# Fitting a nanobody to the helices of a sigma-70 region 4 protein

The surface this nanobody covers is mostly helical, with leucine, isoleucine and tyrosine side chains lying among charged neighbors. It belongs to an RNA polymerase sigma-70 region 4 domain-containing protein from the bacterial candidate phyla.

Target sequence: MAKKWSEEDMGFLRNNFLYRSNGELAKHFGVTRKSIETKLRRMGLKRGDKLPRNRVETRKRLSAAQEQRLRKQAIKLLEAGLKSISIGKKKEAKWQLARVIREYPDIVDIASVAREYMQRLKTE

Starting nanobody: EVQLVESGGGLVQAGESLRLSCAASGSISSIIEMGWYRQPPGKQREGVAAIILAGYTFYAESVKGRFAISKANAKNTVYLQMNSLRPEDTAVYYCKVLNRRFLYWGQGTQVTVSS

A model of the two together, with the target as the first chain:
Amino acid sequence: MAKKWSEEDMGFLRNNFLYRSNGELAKHFGVTRKSIETKLRRMGLKRGDKLPRNRVETRKRLSAAQEQRLRKQAIKLLEAGLKSISIGKKKEAKWQLARVIREYPDIVDIASVAREYMQRLKTE
Amino acid sequence: EVQLVESGGGLVQAGESLRLSCAASGSISSIIEMGWYRQPPGKQREGVAAIILAGYTFYAESVKGRFAISKANAKNTVYLQMNSLRPEDTAVYYCKVLNRRFLYWGQGTQVTVSS
């Protein structure tokens, strides 16, 4: 039976297609790699032509419930880091962002945001 | 549910300006950060500009002084004013919104700058 793509599913694809391979996305949804390829194409989601040929390193898979709990914690800590930036507490912000990276590596999109802000703080 | 709709892209000549808009619809309370990213042809996505709590802004070094990010809170909209455009600014531009639950991406809008 063909998968029916909910708005939540499409949101996940939009938020993750740049961080995860088609194989990883296929496993997440229980569909074929071709199904993901077709869906991404129909949504107009494209990766660059020079993506690394090496597979993205597979991390330990989390259950949906575990991922949501960790995501909530990671975002809360990231928000604290961003608050610290906005009130001029640069050292505290760096420490909080480093904690996101170290403690929540499996929440890849949020850890990536934390890394971006760490880099932005280095250049200020 | 949050939907992000980018607009304002197109084909322009070097030196010209464009203004990108990203309208966030649905329940978007608890927004922490909004920003613009771009993916040049054959390259990885890179951050362009961001605006966080209380209006604090960040810019990529390559766009400082040329691009300006702003938001209209009443419209749940973030803008990217792009001045003095160069061919290397050619990319698909993506809007991003982070709230306390999820990180959302828009579908992207093409910006092409010809010499």
């Amino acid at each position: 039976m063909a998968k029916k793509w909910s708005e939540e599913d499409m949101g996940f694809l939009r938020n993750n297609f740049l961080y995860r391979s088609n194989g990883e996305l296929a496993k997440h949804f229980g569909v074929t790699r071709k199904s993901i390829e077709t869906k991404l194409r129909r949504m107009g989601l494209k990766r660059g032509d020079k993506l690394p040929r090496n597979r993205v390193e597979t991390r330990k898979r989390l259950s949906a419930a575990q991922e949501q709990r960790l995501r909530k914690q990671a975002i809360k800590l990231l928000e604290a880091g961003l608050k610290s930036i906005s009130i001029g507490k640069k050292k505290e912000a760096k420490w909080q962002l480093a904690r996101v990276i170290r403690e929540y590596p499996d929440i890849v999109d949020i850890a990536s945001v934390a890394r971006e802000y760490m880099q932005r703080l280095k250049t200020e | 549910e949050v939907q992000l709709v980018e607009s304002g892209g197109g084909l322009v000549q070097a030196g010209e300006s464009l203004r990108l808009s990203c309208a966030a619809s649905g329940s978007i309370s608890s927004i922490i950060e909004m920003g613009w990213y771009r993916q040049p042809p054959g390259k990885q996505r890179e951050g362009v500009a961001a605006i966080i709590l209380a209006g604090y802004t960040f810019y990529a070094e390559s766009v400082k002084g040329r691009f300006a990010i702003s938001k209209a809170n009443a419209k749940n909209t973030v803008y990217l004013q792009m001045n003095s455009l160069r061919p290397e600014d050619t990319a698909v531009y993506y809007c991003k919104v982070l709230n306390r639950r999820f990180l959302y991406w828009g579908q992207g809008t093409q910006v092409t700058v010809s010499s």

Numbering runs sequentially along each chain and follows no antibody scheme. The structures here are computed, so every effect on binding is a prediction rather than a measurement.

At the start, the binder's CDR2 loop lies across target L82, K83, I85 and Y117, while CDR1 and CDR3 meet at target E79. The framework reaches target N15, Y19 and E116. At each step, a script makes substitutions in the best design so far, and they carry forward only if the prediction improves.

## 1. What does I52V+Y56I+L103Q do?

It is expected to reduce affinity sharply. In CDR2, the shorter V52 loses target I85, and I56 leaves target I85 and S86 for L82. In CDR3, Q103 gains a backbone hydrogen bond with target N16. The binder also shifts, and no single substitution can take the blame from this step alone.

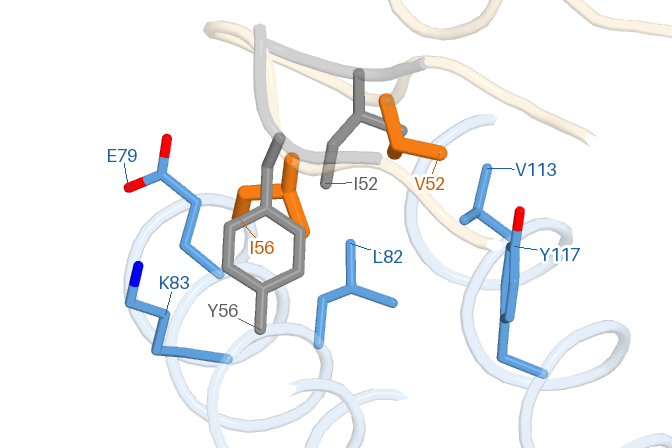
I52V and Y56I near target L82 and Y117, with the old binder laid onto the new pose, old side chains in gray, new ones in orange and target residues in blue. These views use one predicted model apiece and draw its polar contacts as dashes; the description keeps to bonds found in a majority of the models.

## 2. How does L53F fare in CDR2?

This substitution is predicted to stabilize the complex, and it is kept. Leucine touches only target K83, whereas phenylalanine spreads over E79, L82 and K83. The broad ring probably covers both the target leucine and the hydrocarbon stems of its charged neighbors. Binder F102 also gains contact with target R71.

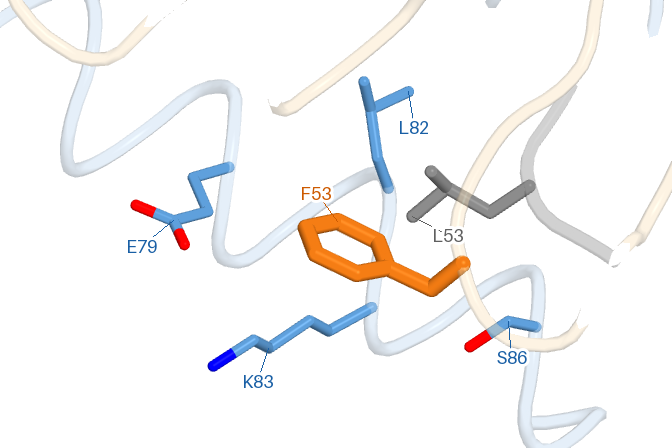
L53F with target E79, L82, K83 and S86.

## 3. What comes of E33V+R100E+F102G?

The combination is expected to reduce affinity. In CDR1, V33 still touches target Y117 but cannot make glutamate's hydrogen bond to it. In CDR3, R100E gives up a salt bridge with target E79 for a backbone hydrogen bond with R71, while G102 loses most of the ring's contact with that arginine. The pose moves, and reversing a charge beside target E79 is one plausible cost.

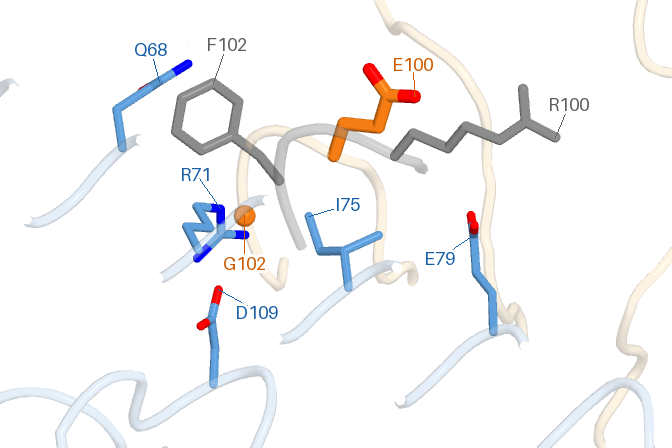
R100E and F102G with target R71, I75, E79 and D109.

## 4. What happens with L98F in CDR3?

The model predicts a strongly destabilized complex. Like leucine, the ring touches target I75 and L78, and it also reaches I110. These contacts do not explain the loss, though the larger, stiffer side chain may fit the space poorly.

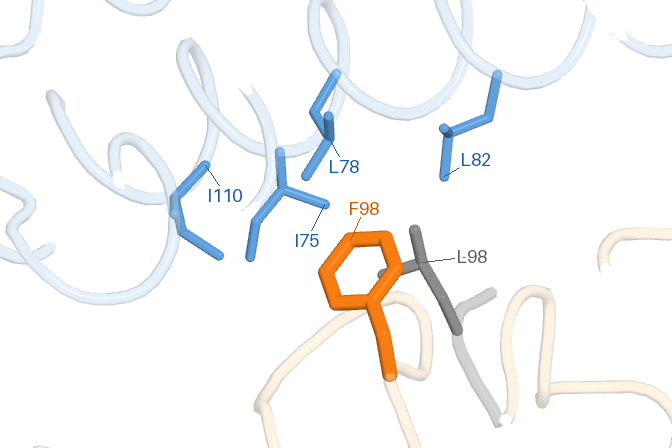
L98F among target I75, L78, L82 and I110.

## 5. How does I32H affect the interface?

A large reduction in affinity is expected. In CDR1, isoleucine rests against target E79, and histidine adds a hydrogen bond to it. However, the binder moves and its R100 loses the salt bridge with that same glutamate. The new bond may come at the price of a more useful one.

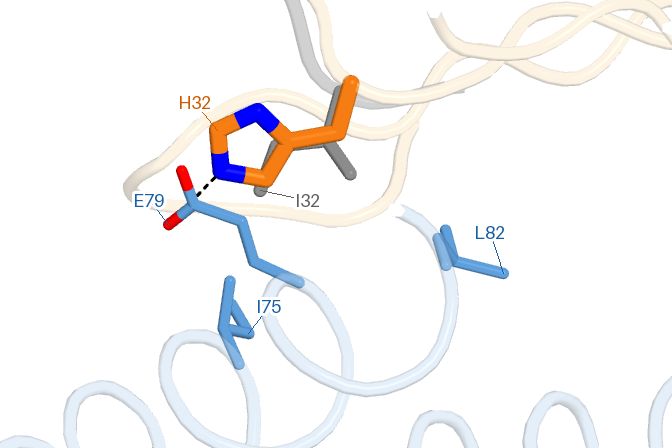
I32H with target I75, E79 and L82.

## 6. What about I32N?

Asparagine is also predicted to destabilize the complex greatly. It hydrogen-bonds to target E79, and this time the salt bridge survives, but binder L98 comes away from target I75 and L78. Taken with histidine, this suggests that position 32 prefers a nonpolar side chain even though its partner is charged.

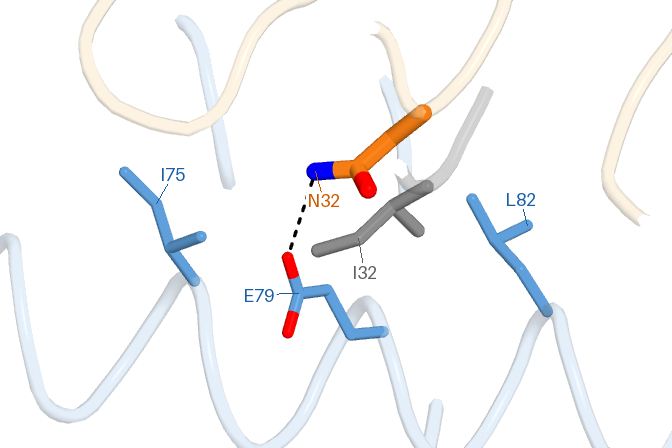
I32N with target I75, E79 and L82.

## 7. Where does Y56R+F58L+R100M lead?

It is expected to reduce affinity substantially. In CDR2, R56 keeps tyrosine's contacts with target I85 and S86 and hydrogen-bonds to their backbone, while the smaller L58 loses target R120. M100 trades the salt bridge with target E79 for contacts with R71 and I75. As the binder shifts, its L98 leaves target I75 and L78, so the new bonds apparently fail to repay the losses.

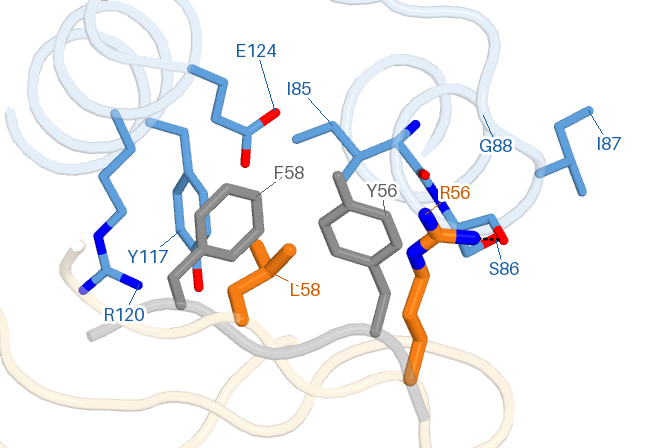
F58L and Y56R with target I85, S86, Y117, R120 and E124.

## 8. What is the effect of E33F+A50L+R100Q?

Together they are predicted to destabilize the complex severely. F33 loses glutamate's hydrogen bond to target Y117 and lies against L82 and V113. In CDR2, L50 closes in on target Y117, which alanine only grazes, while binder I52 loses both that tyrosine and target I85. Q100 gives up the salt bridge with target E79. The pose changes, perhaps through crowding, but added bulk cannot be separated from lost charge here.

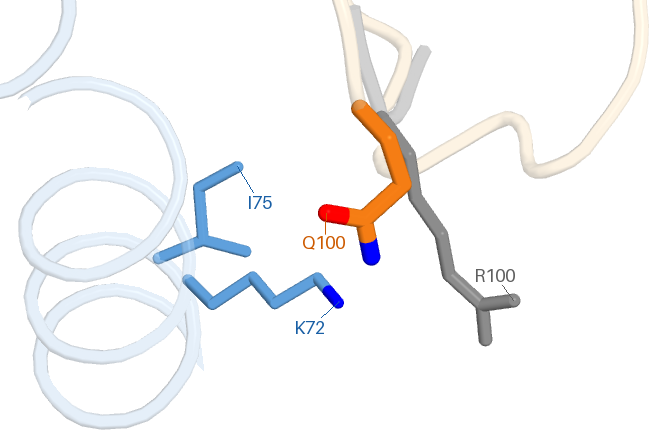
R100Q near target K72 and I75, with the old binder laid onto the new pose.

## 9. How does E33V+I52L+R100D turn out?

Expected affinity is greatly reduced. L52 preserves isoleucine's contacts with target L82, I85 and Y117, but V33 lacks the hydrogen bond to that tyrosine and D100 abandons target E79. The binder moves, and its L98 again leaves target I75 and L78. As in step 3, an acid at position 100 is a reasonable suspect.

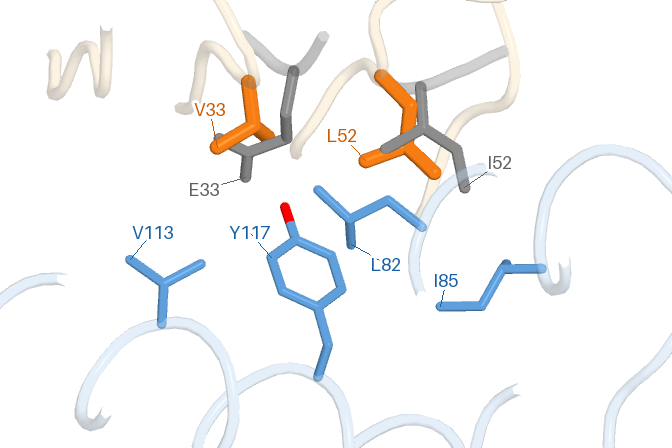
I52L and E33V with target L82, I85, V113 and Y117.

## 10. What does R101N do in CDR3?

It is expected to enhance affinity, and it joins L53F in the best design so far. The arginine holds a positive charge close to target K72, while neutral asparagine only brushes Q68, R71, K72 and I75. With no firm new contact, the gain probably comes from relieving repulsion.

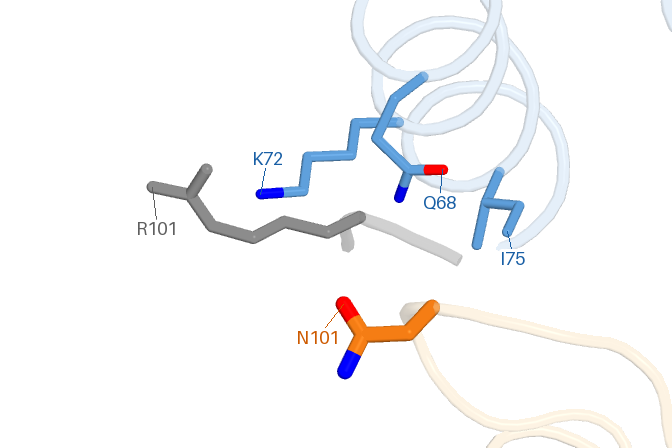
R101N with target Q68, K72 and I75.

## 11. What follows from E33V+A54P+Y56E?

This set is predicted to destabilize the complex markedly. V33 swaps target Y117 for L82. In CDR2, P54 loses alanine's faint contact with target S86, and E56 keeps that serine but loses target I85. The binder shifts, and its F53 lifts off target E79, L82 and K83. Proline could be reshaping the loop, although it is not tested alone.

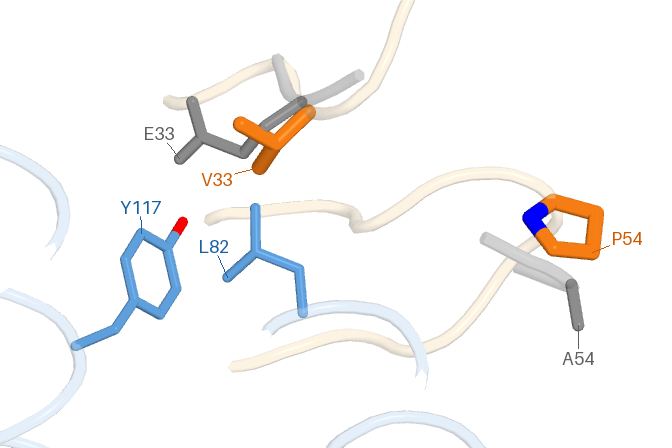
E33V and A54P with target L82 and Y117, the old binder overlaid on the new pose.

## 12. How does F53I compare?

Isoleucine is expected to reduce affinity. It keeps target K83 but loses E79 and L82, leaving the same narrow footprint as the original leucine. This supports the idea that position 53 benefits from the ring's reach, beyond simply being hydrophobic.

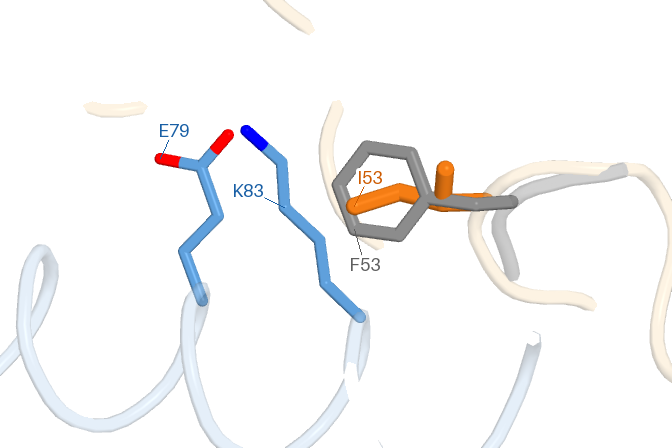
F53I with target E79 and K83, the old binder overlaid on the new pose.

## 13. What does L103Q do on its own?

The prediction is a greatly destabilized complex. Leucine makes only glancing contacts with target N15, Y19, R71, D109 and V113, and glutamine retains just those with D109 and V113. Binder K96 also loses a salt bridge with target E116. The leucine may help position CDR3, and its replacement could account for part of the loss in step 1.

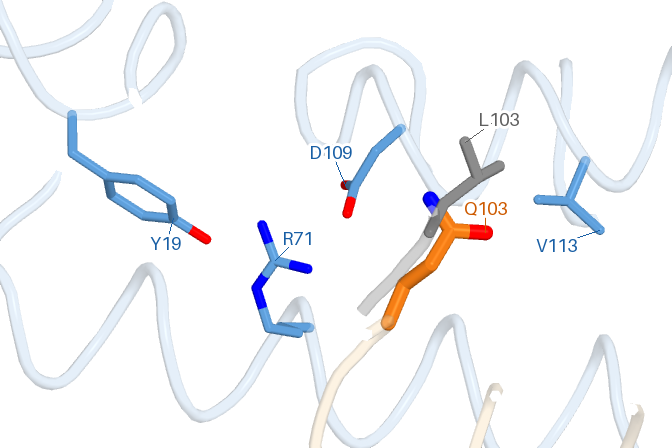
L103Q with target Y19, R71, D109 and V113.

## 14. What about L103R?

Arginine, too, is expected to reduce affinity steeply. It makes firmer contact than leucine with target Y19 and hydrogen-bonds to S112, but the pose changes and binder F102 moves from target R71 to R20. Both polar replacements fare badly, suggesting that this site favors a hydrophobic side chain.

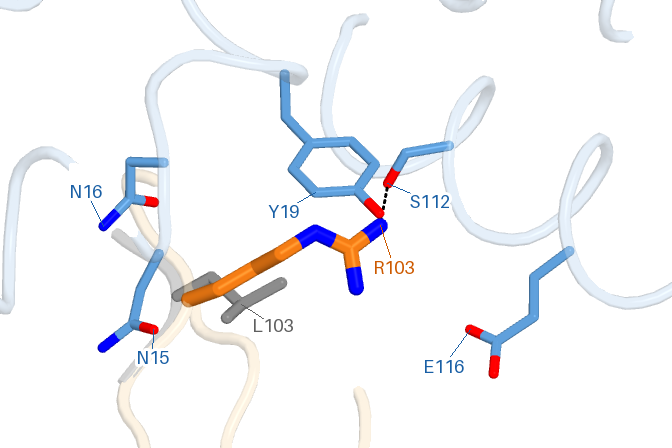
L103R with target N15, Y19, S112 and E116, the old binder overlaid on the new pose.

## 15. How does R100W play out?

Tryptophan is predicted to destabilize the complex strongly. Its ring lies against target I75, K76 and E79, and binder N101 gains a hydrogen bond to target K72. Yet the salt bridge with target E79 disappears, and binder F102 leaves target R71. This lone substitution suggests that arginine's charge pairing outweighs its closeness to the positive target K83.

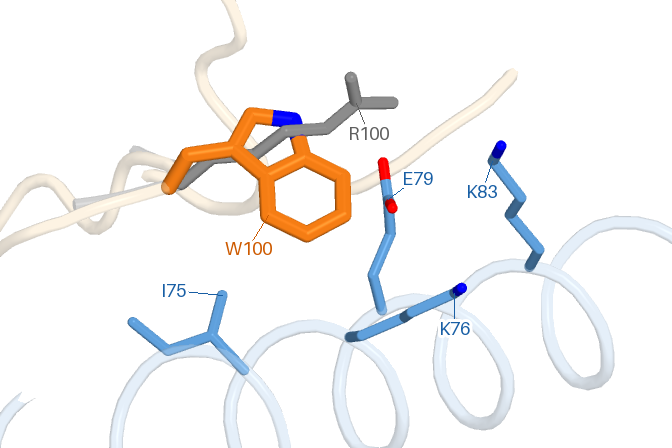
R100W with target I75, K76, E79 and K83.

## 16. What happens with I32L+E33A+F102G?

The combination is expected to enhance affinity, and it is kept. L32 maintains the nonpolar contact with target E79. A33 gives up the hydrogen bond to target Y117, and G102 lets go of target R71. Meanwhile, binder L103 settles against target Y19, D109 and V113. Smaller side chains may allow this closer seating, but the credit belongs to the set, especially since F102G also appears in the unfavorable step 3.

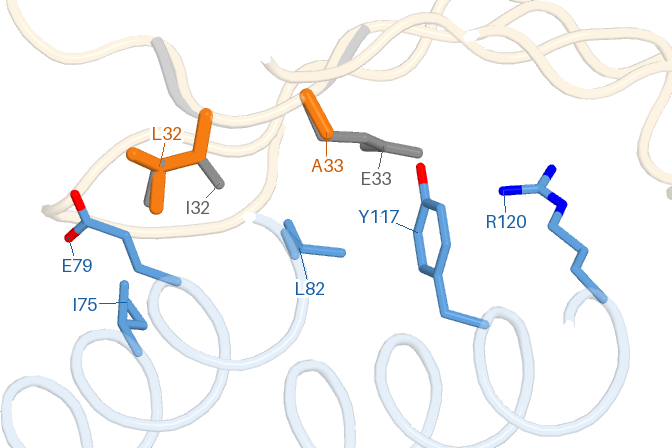
I32L and E33A with target I75, E79, L82, Y117 and R120.

## The resulting design

The best design overall carries I32L+E33A+L53F+R101N+F102G. It is predicted to form a far more stable complex than the starting nanobody, and its interface is modeled with confidence.

Final sequence: EVQLVESGGGLVQAGESLRLSCAASGSISSILAMGWYRQPPGKQREGVAAIIFAGYTFYAESVKGRFAISKANAKNTVYLQMNSLRPEDTAVYYCKVLNRNGLYWGQGTQVTVSS

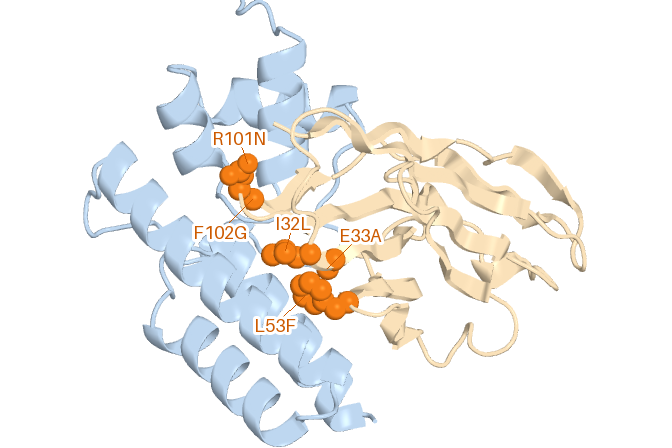
The whole final complex, with the target in pale blue, the binder in pale orange and side chains that differ from the start as orange spheres.

## What this target wants from a binder

The predictions favor a hydrophobic CDR2, with an aromatic ring at binder position 53 spanning target E79, L82 and K83. Binder I52, Y56 and F58 gather around target I85, though they are changed only in combinations. Target E79 is best served by a nonpolar leucine or isoleucine at binder position 32 and a salt bridge from R100.

Elsewhere in CDR3, the models favor leucine at 98 against target L78, leucine at 103 against target Y19, D109 and V113, and neutral asparagine at 101. Small residues at binder positions 33 and 102 work in the company of L32. Binder Y37 and K96 hold target E116, and framework W105 meets target N15, L18 and Y19, although no step tests these positions.

The predictions argue against polar side chains at binder positions 32 and 103, a bulky ring at 98, replacing the arginine at 100, and a positive charge at 101 beside target K72. They also caution against judging a substitution by its own new contacts, since several add a hydrogen bond while the interface loses contacts elsewhere.